The site on the terminase small subunit is a largely helical surface where acidic and basic side chains lie close together, mixed with amides and exposed isoleucines. A binder has to cover the hydrophobic groups while compensating the polar ones for the water they lose. Here the binder is a 118-residue nanobody. All structures and binding outcomes below are computed predictions, and none comes from an assay.

Target sequence: MKKTDTKIKNAQKERELIKKDLIEQLNKKGAIQQFYISLVDDYLSLWDMKNALIEDIELRGVSIEWNNGGGQQGRKKNDSIAELNKTNAQMLKILSELGLRGADIKAVEEDEEL

Starting nanobody: EVQLVESGGGLVQAGGSLRLSCAASGSVSEMVGSRWYRQAPGKQRELVASISSDGSTNYVDSVKGRFTISRDNAENTLYLQMNSLKPEDTAVYYCWDILLGFRIRQYWGQGTQVTVSS

Numbering runs sequentially along each chain and follows no antibody scheme. Each variant is made from the best design so far, the incumbent, and compared with it.

## Variant 1: S53T, I104T

Binder Ser53 lies in CDR2 and Ile104 in CDR3. Their contacts are unknown because the starting nanobody cannot be placed reliably. With S53T and I104T, the binder is predicted to hold the target more firmly, and this becomes the incumbent.

Thr53 rests against target Lys20 and Glu24, hydrogen bonding to the latter. Binder Thr104 meets target Ile23 and Ile37, with backbone hydrogen bonds to Gln34 and Asp41. Threonine's methyl and hydroxyl plausibly suit this mixed surface, though neither mutation is isolated.

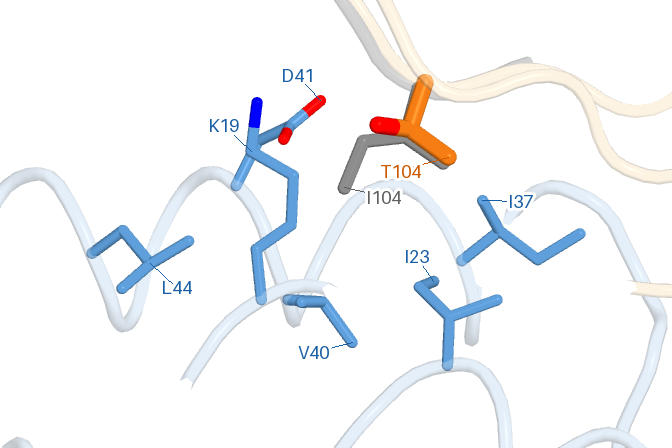
I104T near target Ile23, Ile37 and Asp41, with the old side chain gray, the new one orange and target residues blue. Throughout, dashed lines are the polar contacts of just the one model drawn; the text follows the consensus of the predictions, so the two can differ.

## Variant 2: I98T, R105F

In CDR3, Ile98 covers target Ile23 and Ile37, while Arg105 leans on target Gln34. The I98T and R105F mutations compromise predicted affinity and are dropped. No reliable pose emerges, but a hydroxyl at 98 may be a poor partner for isoleucines.

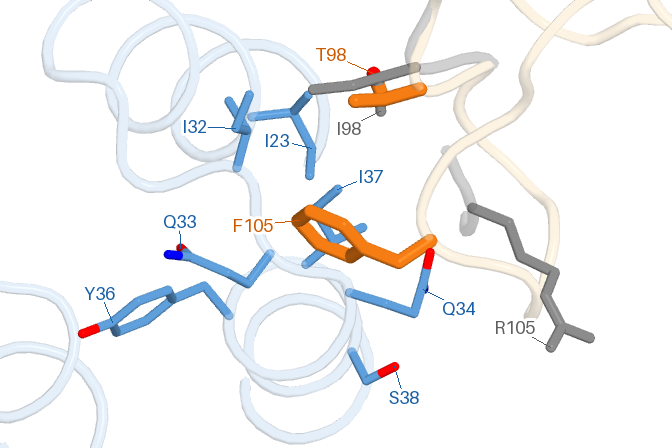
R105F and I98T overlaid on the earlier pose, with target Ile23, Gln34 and Ile37.

## Variant 3: T53A, R103L

Binder Thr53 contacts target Lys20 and Glu24, and CDR3 Arg103 only grazes target Asp41. T53A and R103L are evaluated together, and the computed call is unfavorable, so the incumbent stays. The new placement is uncertain. Alanine's lack of a hydroxyl for target Glu24 may contribute.

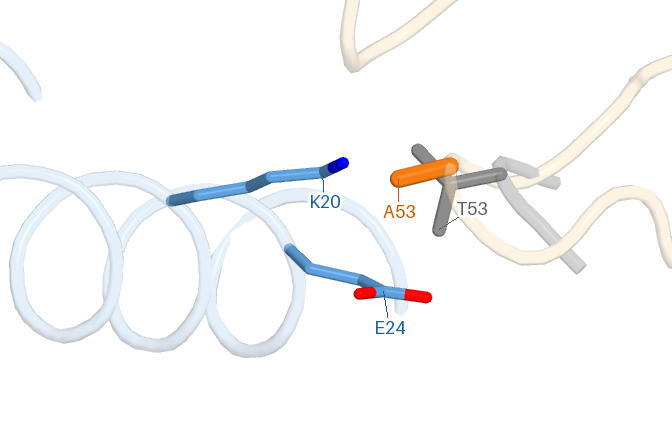
T53A beside target Lys20 and Glu24.

## Variant 4: V32Y, Q106I

CDR1 Val32 touches target Ile23 and Glu24. CDR3 Gln106 lies against target Ile37 and hydrogen bonds to the target's Ile32 backbone and Gln34. With V32Y and Q106I, the modelled binder holds more firmly, and both are kept.

The pose shifts. Tyr32 spans target Lys19, Lys20 and Ile23 and hydrogen bonds to Glu16. Ile106 covers target Ile32, Gln33 and Ile37, retaining the backbone bond to Gln34. Binder Ile98 trades target Ile23 for Ile32, and binder Thr104 gains a hydrogen bond to target Lys19. Broader coverage by both loops probably outweighs packing lost at binder Glu30 and Thr53.

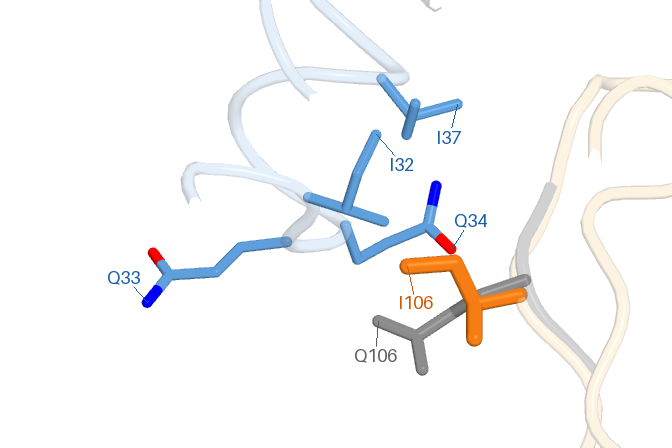
Q106I beside target Ile32, Gln33, Gln34 and Ile37.

## Variant 5: Y32R, I106V

Binder Tyr32 lies along the target helix from Glu16 to Ile23, and binder Ile106 covers the target's Ile32 loop. The Y32R and I106V mutations severely compromise predicted affinity and are discarded. No dependable pose remains. Arginine may be repelled by the target lysines, and valine offers less packing surface.

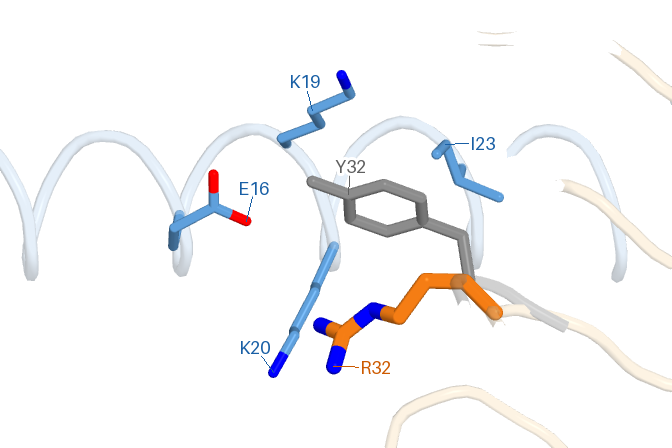
Y32R overlaid on the earlier pose, with target Glu16, Lys19, Lys20 and Ile23.

## Variant 6: Y32F, I98L

Binder Tyr32 hydrogen bonds to target Glu16, and binder Ile98 touches target Ile32 and Ile37. For Y32F with I98L, the computed call is strongly unfavorable, and the incumbent stands. The binder cannot be placed with confidence. The missing tyrosine hydroxyl is one suspect, and altered branching at 98 is another.

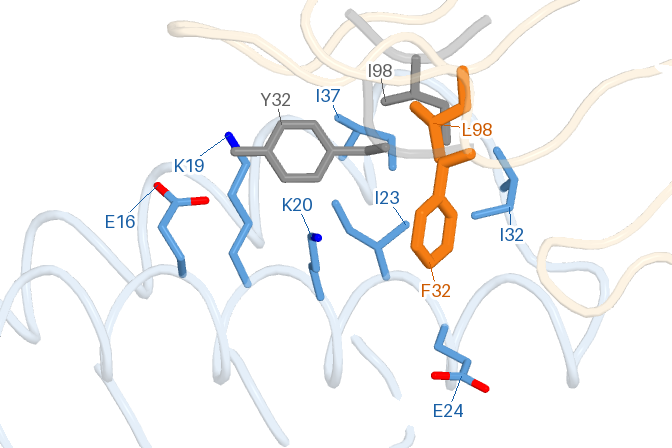
Y32F and I98L with target Glu16, Ile23, Ile32 and Ile37.

## Variant 7: L100E

CDR3 Leu100 makes only glancing contact with target Lys19. With L100E, the binder is predicted to hold more firmly and becomes the incumbent.

Glu100 forms a salt bridge with that lysine, and binder Tyr32 adds packing against target Glu16. The new charge pair apparently outweighs the cost of bringing another carboxylate near Glu16.

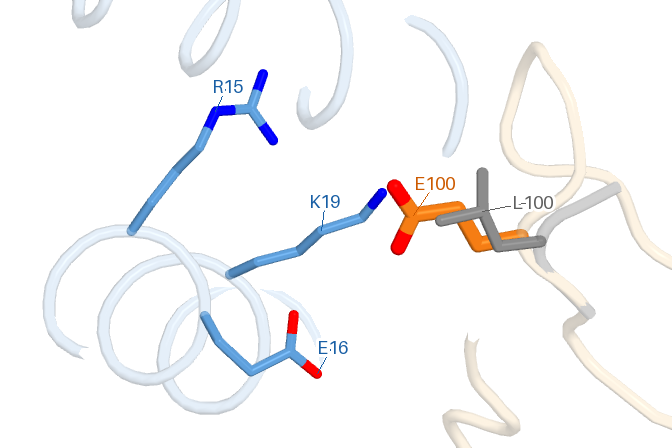
L100E beside target Arg15, Glu16 and Lys19.

## Variant 8: I98L, R103Y

Binder Ile98 sits on target Ile32 and Ile37, and binder Arg103 now forms salt bridges with target Asp41 and Asp42. The I98L and R103Y mutations compromise predicted affinity and are not kept.

Leu98 retains both partners and adds target Ile23, but Tyr103 finds no lasting contact, and binder Ile106 leaves target Ile37. Losing the salt bridges is a likely cost.

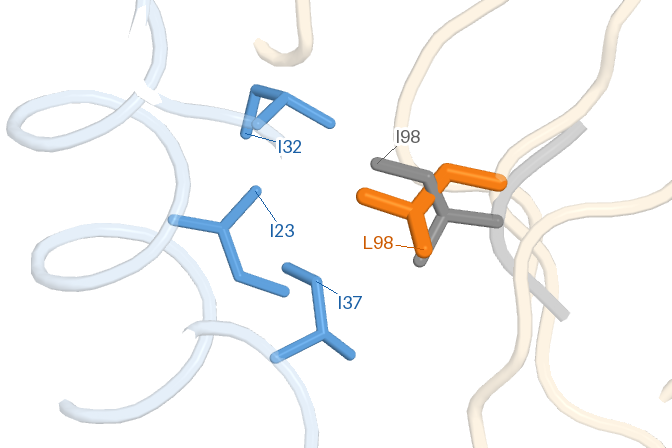
I98L among target Ile23, Ile32 and Ile37.

## Variant 9: Y32H, R103Y

Binder Tyr32 covers the target's Glu16 helix, while binder Arg103 pairs with the two aspartates. Y32H with R103Y draws a strongly unfavorable prediction and is dropped. No trustworthy pose results. Variant 8 shares R103Y and suffers less, which suggests that the shorter histidine replaces tyrosine poorly.

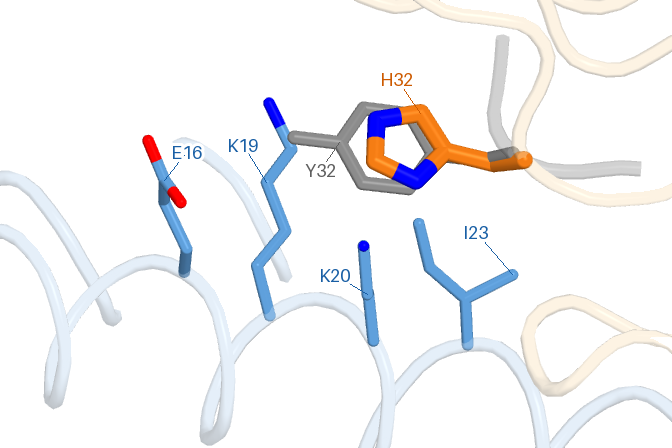
Y32H beside target Glu16, Lys19, Lys20 and Ile23.

## Variant 10: D54E, R105L

CDR2 Asp54 sits near the like-charged target Glu24, and binder Arg105 touches target Gln34. With D54E and R105L, the modelled binder holds less firmly, so the incumbent stays.

Glu54 now presses against Glu24, and binder Leu105 and Ile106 both pack against Gln34. Closer contact between the acids may offset the added packing, but the contacts do not settle the cause.

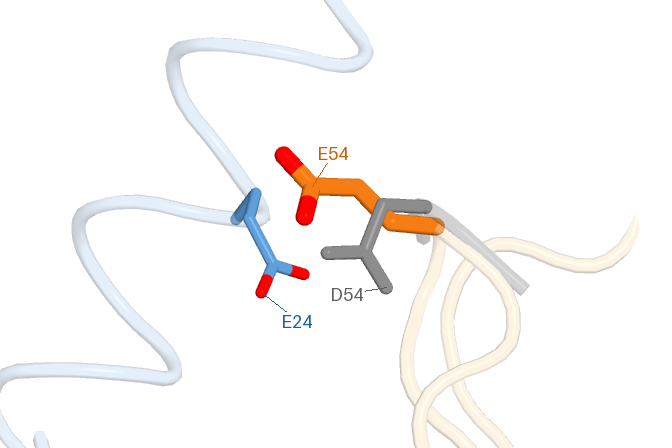
D54E beside target Glu24.

## Variant 11: M31N, G33I

Neither Met31 nor Gly33 in CDR1 has a persistent target contact. The M31N and G33I mutations boost predicted affinity, and both are carried forward.

Asn31 still has no steady partner, whereas Ile33 settles against target Ile23 and Asn27. Binder Asp54 also no longer crowds target Glu24. Filling vacant space at 33 is the likelier explanation, though the mutations are not separated.

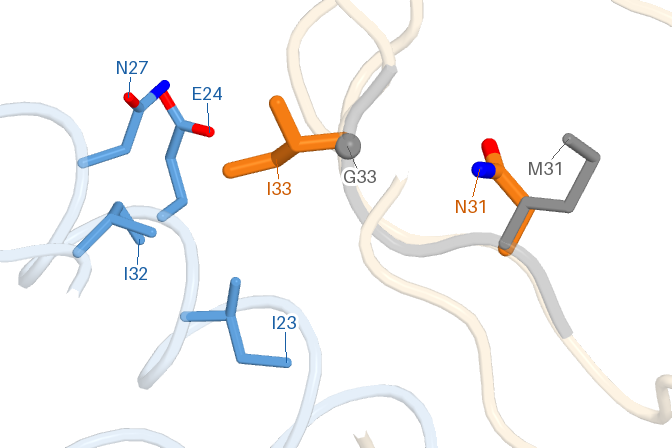
G33I and M31N with target Ile23, Glu24, Asn27 and Ile32.

## Variant 12: E30D, R103L

CDR1 Glu30 forms a salt bridge with target Lys20 while lying near Glu16, and binder Arg103 bridges target Asp41 and Asp42. The computed call on E30D with R103L is strongly unfavorable, and neither is retained. The pose becomes uncertain. Leucine cannot pair with acids, and aspartate may fall short of the lysine.

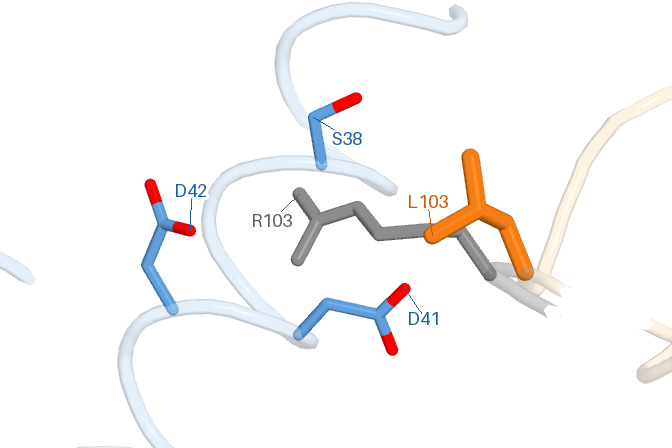
R103L overlaid on the earlier pose, with target Ser38, Asp41 and Asp42.

## Variant 13: T53M, I106V

Binder Thr53 touches target Ile23 and hydrogen bonds to Glu24. Binder Ile106 covers target Ile32, Gln33 and Ile37. With T53M and I106V, the predicted hold is much weaker, and the incumbent stands.

Met53 lies on target Lys20, Ile23 and Glu24 without hydrogen bonding. Val106 keeps target Ile37 and the Gln34 backbone bond but misses the loop, and binder Arg103 and Thr104 also shed contacts. Either mutation could account for the drop.

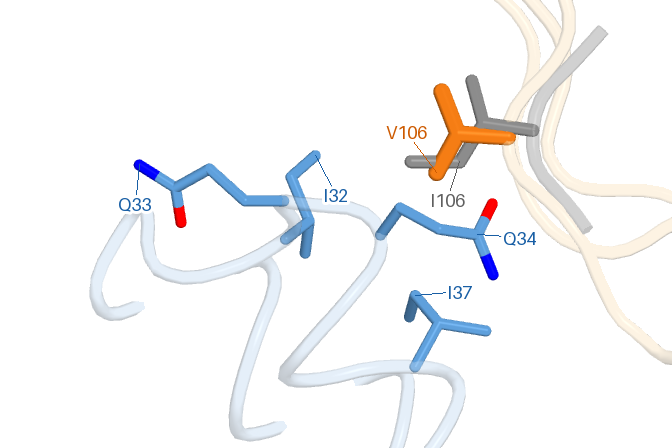
I106V beside target Ile32, Gln33, Gln34 and Ile37.

## Variant 14: Y32A, E100W

Binder Tyr32 and Glu100 both engage target Lys19, by packing and by charge respectively. The Y32A and E100W mutations sharply compromise predicted affinity and are discarded. With no credible pose to inspect, the likely explanation is loss of the tyrosine ring, the salt bridge or both.

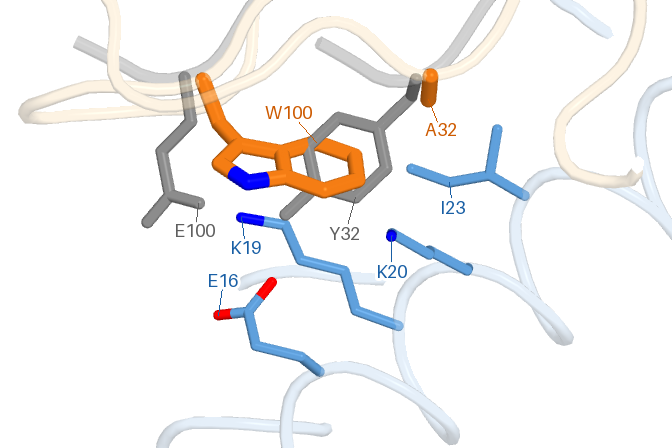
Y32A and E100W with target Glu16, Lys19, Lys20 and Ile23.

## Variant 15: Y32S, R103L

Binder Tyr32 bonds to target Glu16, and binder Arg103 to target Asp41 and Asp42. For Y32S with R103L, the computed call is strongly unfavorable, leaving the incumbent in place. The geometry is unresolved. Serine's hydroxyl probably lacks the reach of tyrosine's, and leucine brings no charge.

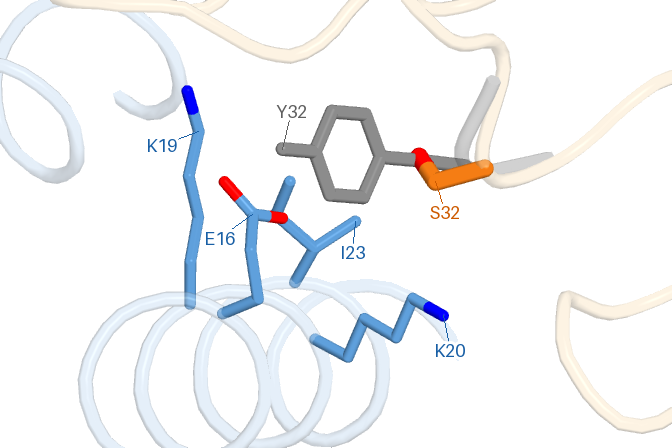
Y32S beside target Glu16, Lys19, Lys20 and Ile23.

## Variant 16: I106G

Binder Ile106 covers target Ile32, Gln33 and Ile37 and makes a backbone hydrogen bond to Gln34. With I106G, the modelled binder holds far less firmly, and the mutation is dropped.

Gly106 keeps only the backbone bond, and binder Arg103 loses both aspartates. This single change suggests that the isoleucine supplies packing and also steadies the neighbouring stretch of CDR3.

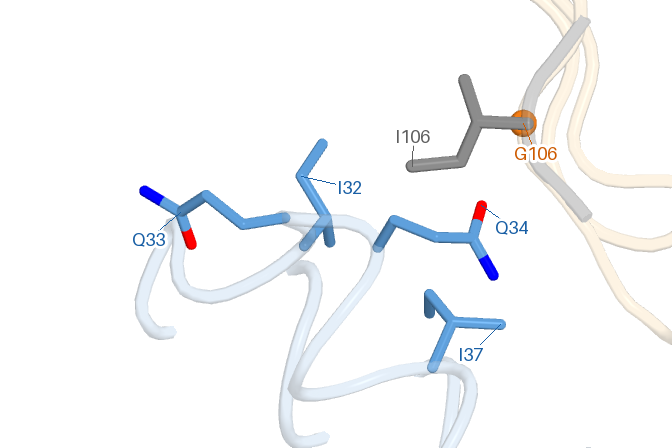
I106G beside target Ile32, Gln33, Gln34 and Ile37.

## Variant 17: Y32M, W96L

Binder Tyr32 spans target Glu16 to Ile23, and CDR3 Trp96 touches target Ile32. The Y32M and W96L mutations greatly compromise predicted affinity and are not kept.

Leu96 still reaches that isoleucine, but Met32 has no stable partner. The pose shifts, and binder Thr53 loses its packing on target Ile23 and its hydrogen bonds to Glu24. Tyrosine may help keep CDR2 in register.

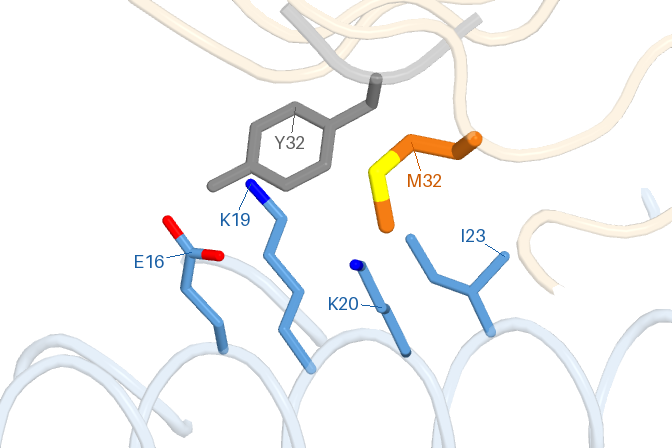
Y32M with target Glu16, Lys19, Lys20 and Ile23.

## Variant 18: R35N

CDR1 Arg35 hydrogen bonds to target Asn27. R35N is evaluated alone, and the computed call is strongly unfavorable, so arginine stays.

Asn35 makes no lasting contact, and binder Thr53 again loses its Ile23 packing and Glu24 hydrogen bonds on the target. Arginine's long reach appears to support the interface beyond its own bond.

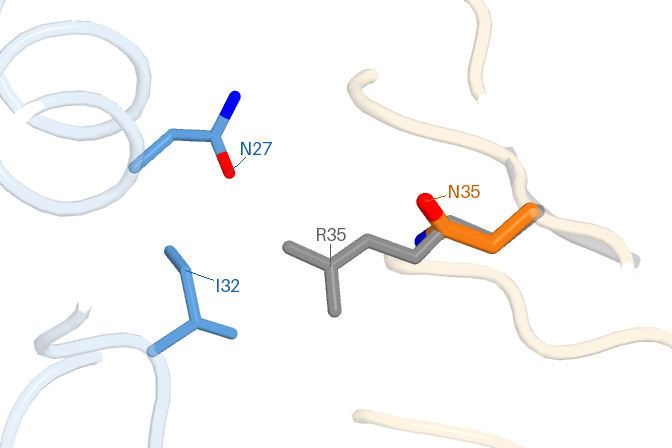
R35N with target Asn27 and Ile32.

## Variant 19: Y32F, R35F

Binder Tyr32 and Arg35 hydrogen bond to target Glu16 and Asn27 respectively. With Y32F and R35F, the binder is predicted to hold far less firmly, and both are dropped. No reliable pose is found. Phenylalanine can make neither side-chain bond, which plausibly explains the loss.

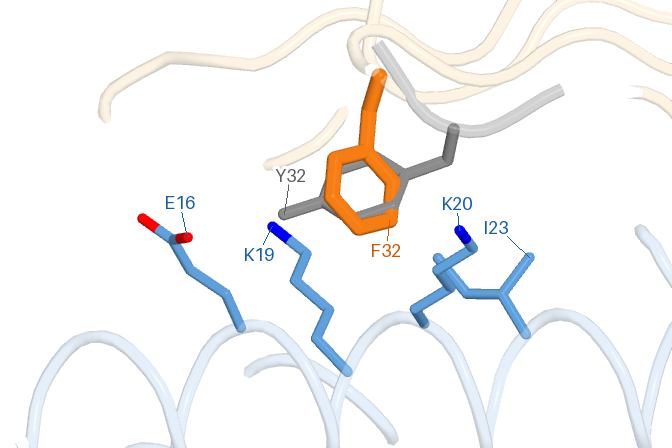
Y32F beside target Glu16, Lys19, Lys20 and Ile23.

## The resulting design

The best design is variant 11, carrying M31N, V32Y, G33I, S53T, L100E, I104T and Q106I. Its predicted binding is far better than the starting nanobody's, and its interface is modelled with confidence.

Final sequence: EVQLVESGGGLVQAGGSLRLSCAASGSVSENYISRWYRQAPGKQRELVASISTDGSTNYVDSVKGRFTISRDNAENTLYLQMNSLKPEDTAVYYCWDILEGFRTRIYWGQGTQVTVSS

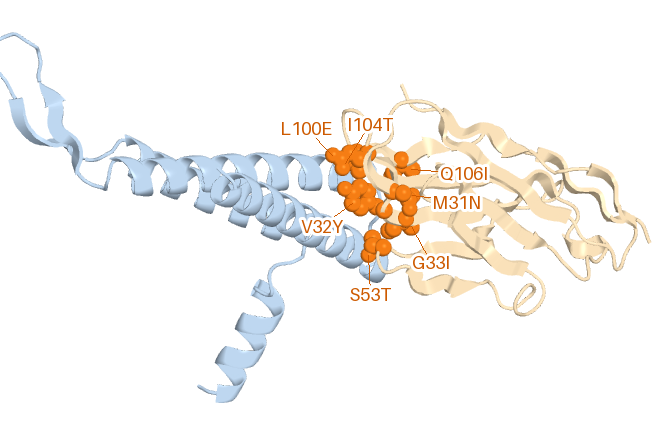
The final complex, with the target pale blue, the binder pale orange and side chains that differ from the start as orange spheres.

The predictions favor hydrophobic cover for target Ile23, Ile32 and Ile37, supplied by binder Ile33, Trp96, Ile98 and Ile106. Around it they favor side chains that both pack and hydrogen bond: tyrosine at 32 reaching target Glu16, threonine at 53 for target Glu24, and threonine at 104 between target Lys19 and Asp41. Long charged side chains complete the interface, with binder Glu30 and Glu100 facing target Lys20 and Lys19, binder Arg103 facing Asp41 and Asp42, and binder Arg35 reaching Asn27.

The clearest things to avoid, each modelled alone, are removing the side chain at 106 and shortening Arg35 to asparagine. The predictions also disfavor replacing binder Tyr32, Thr53, Ile98, Arg103 or Arg105, although that evidence comes entirely from paired mutations.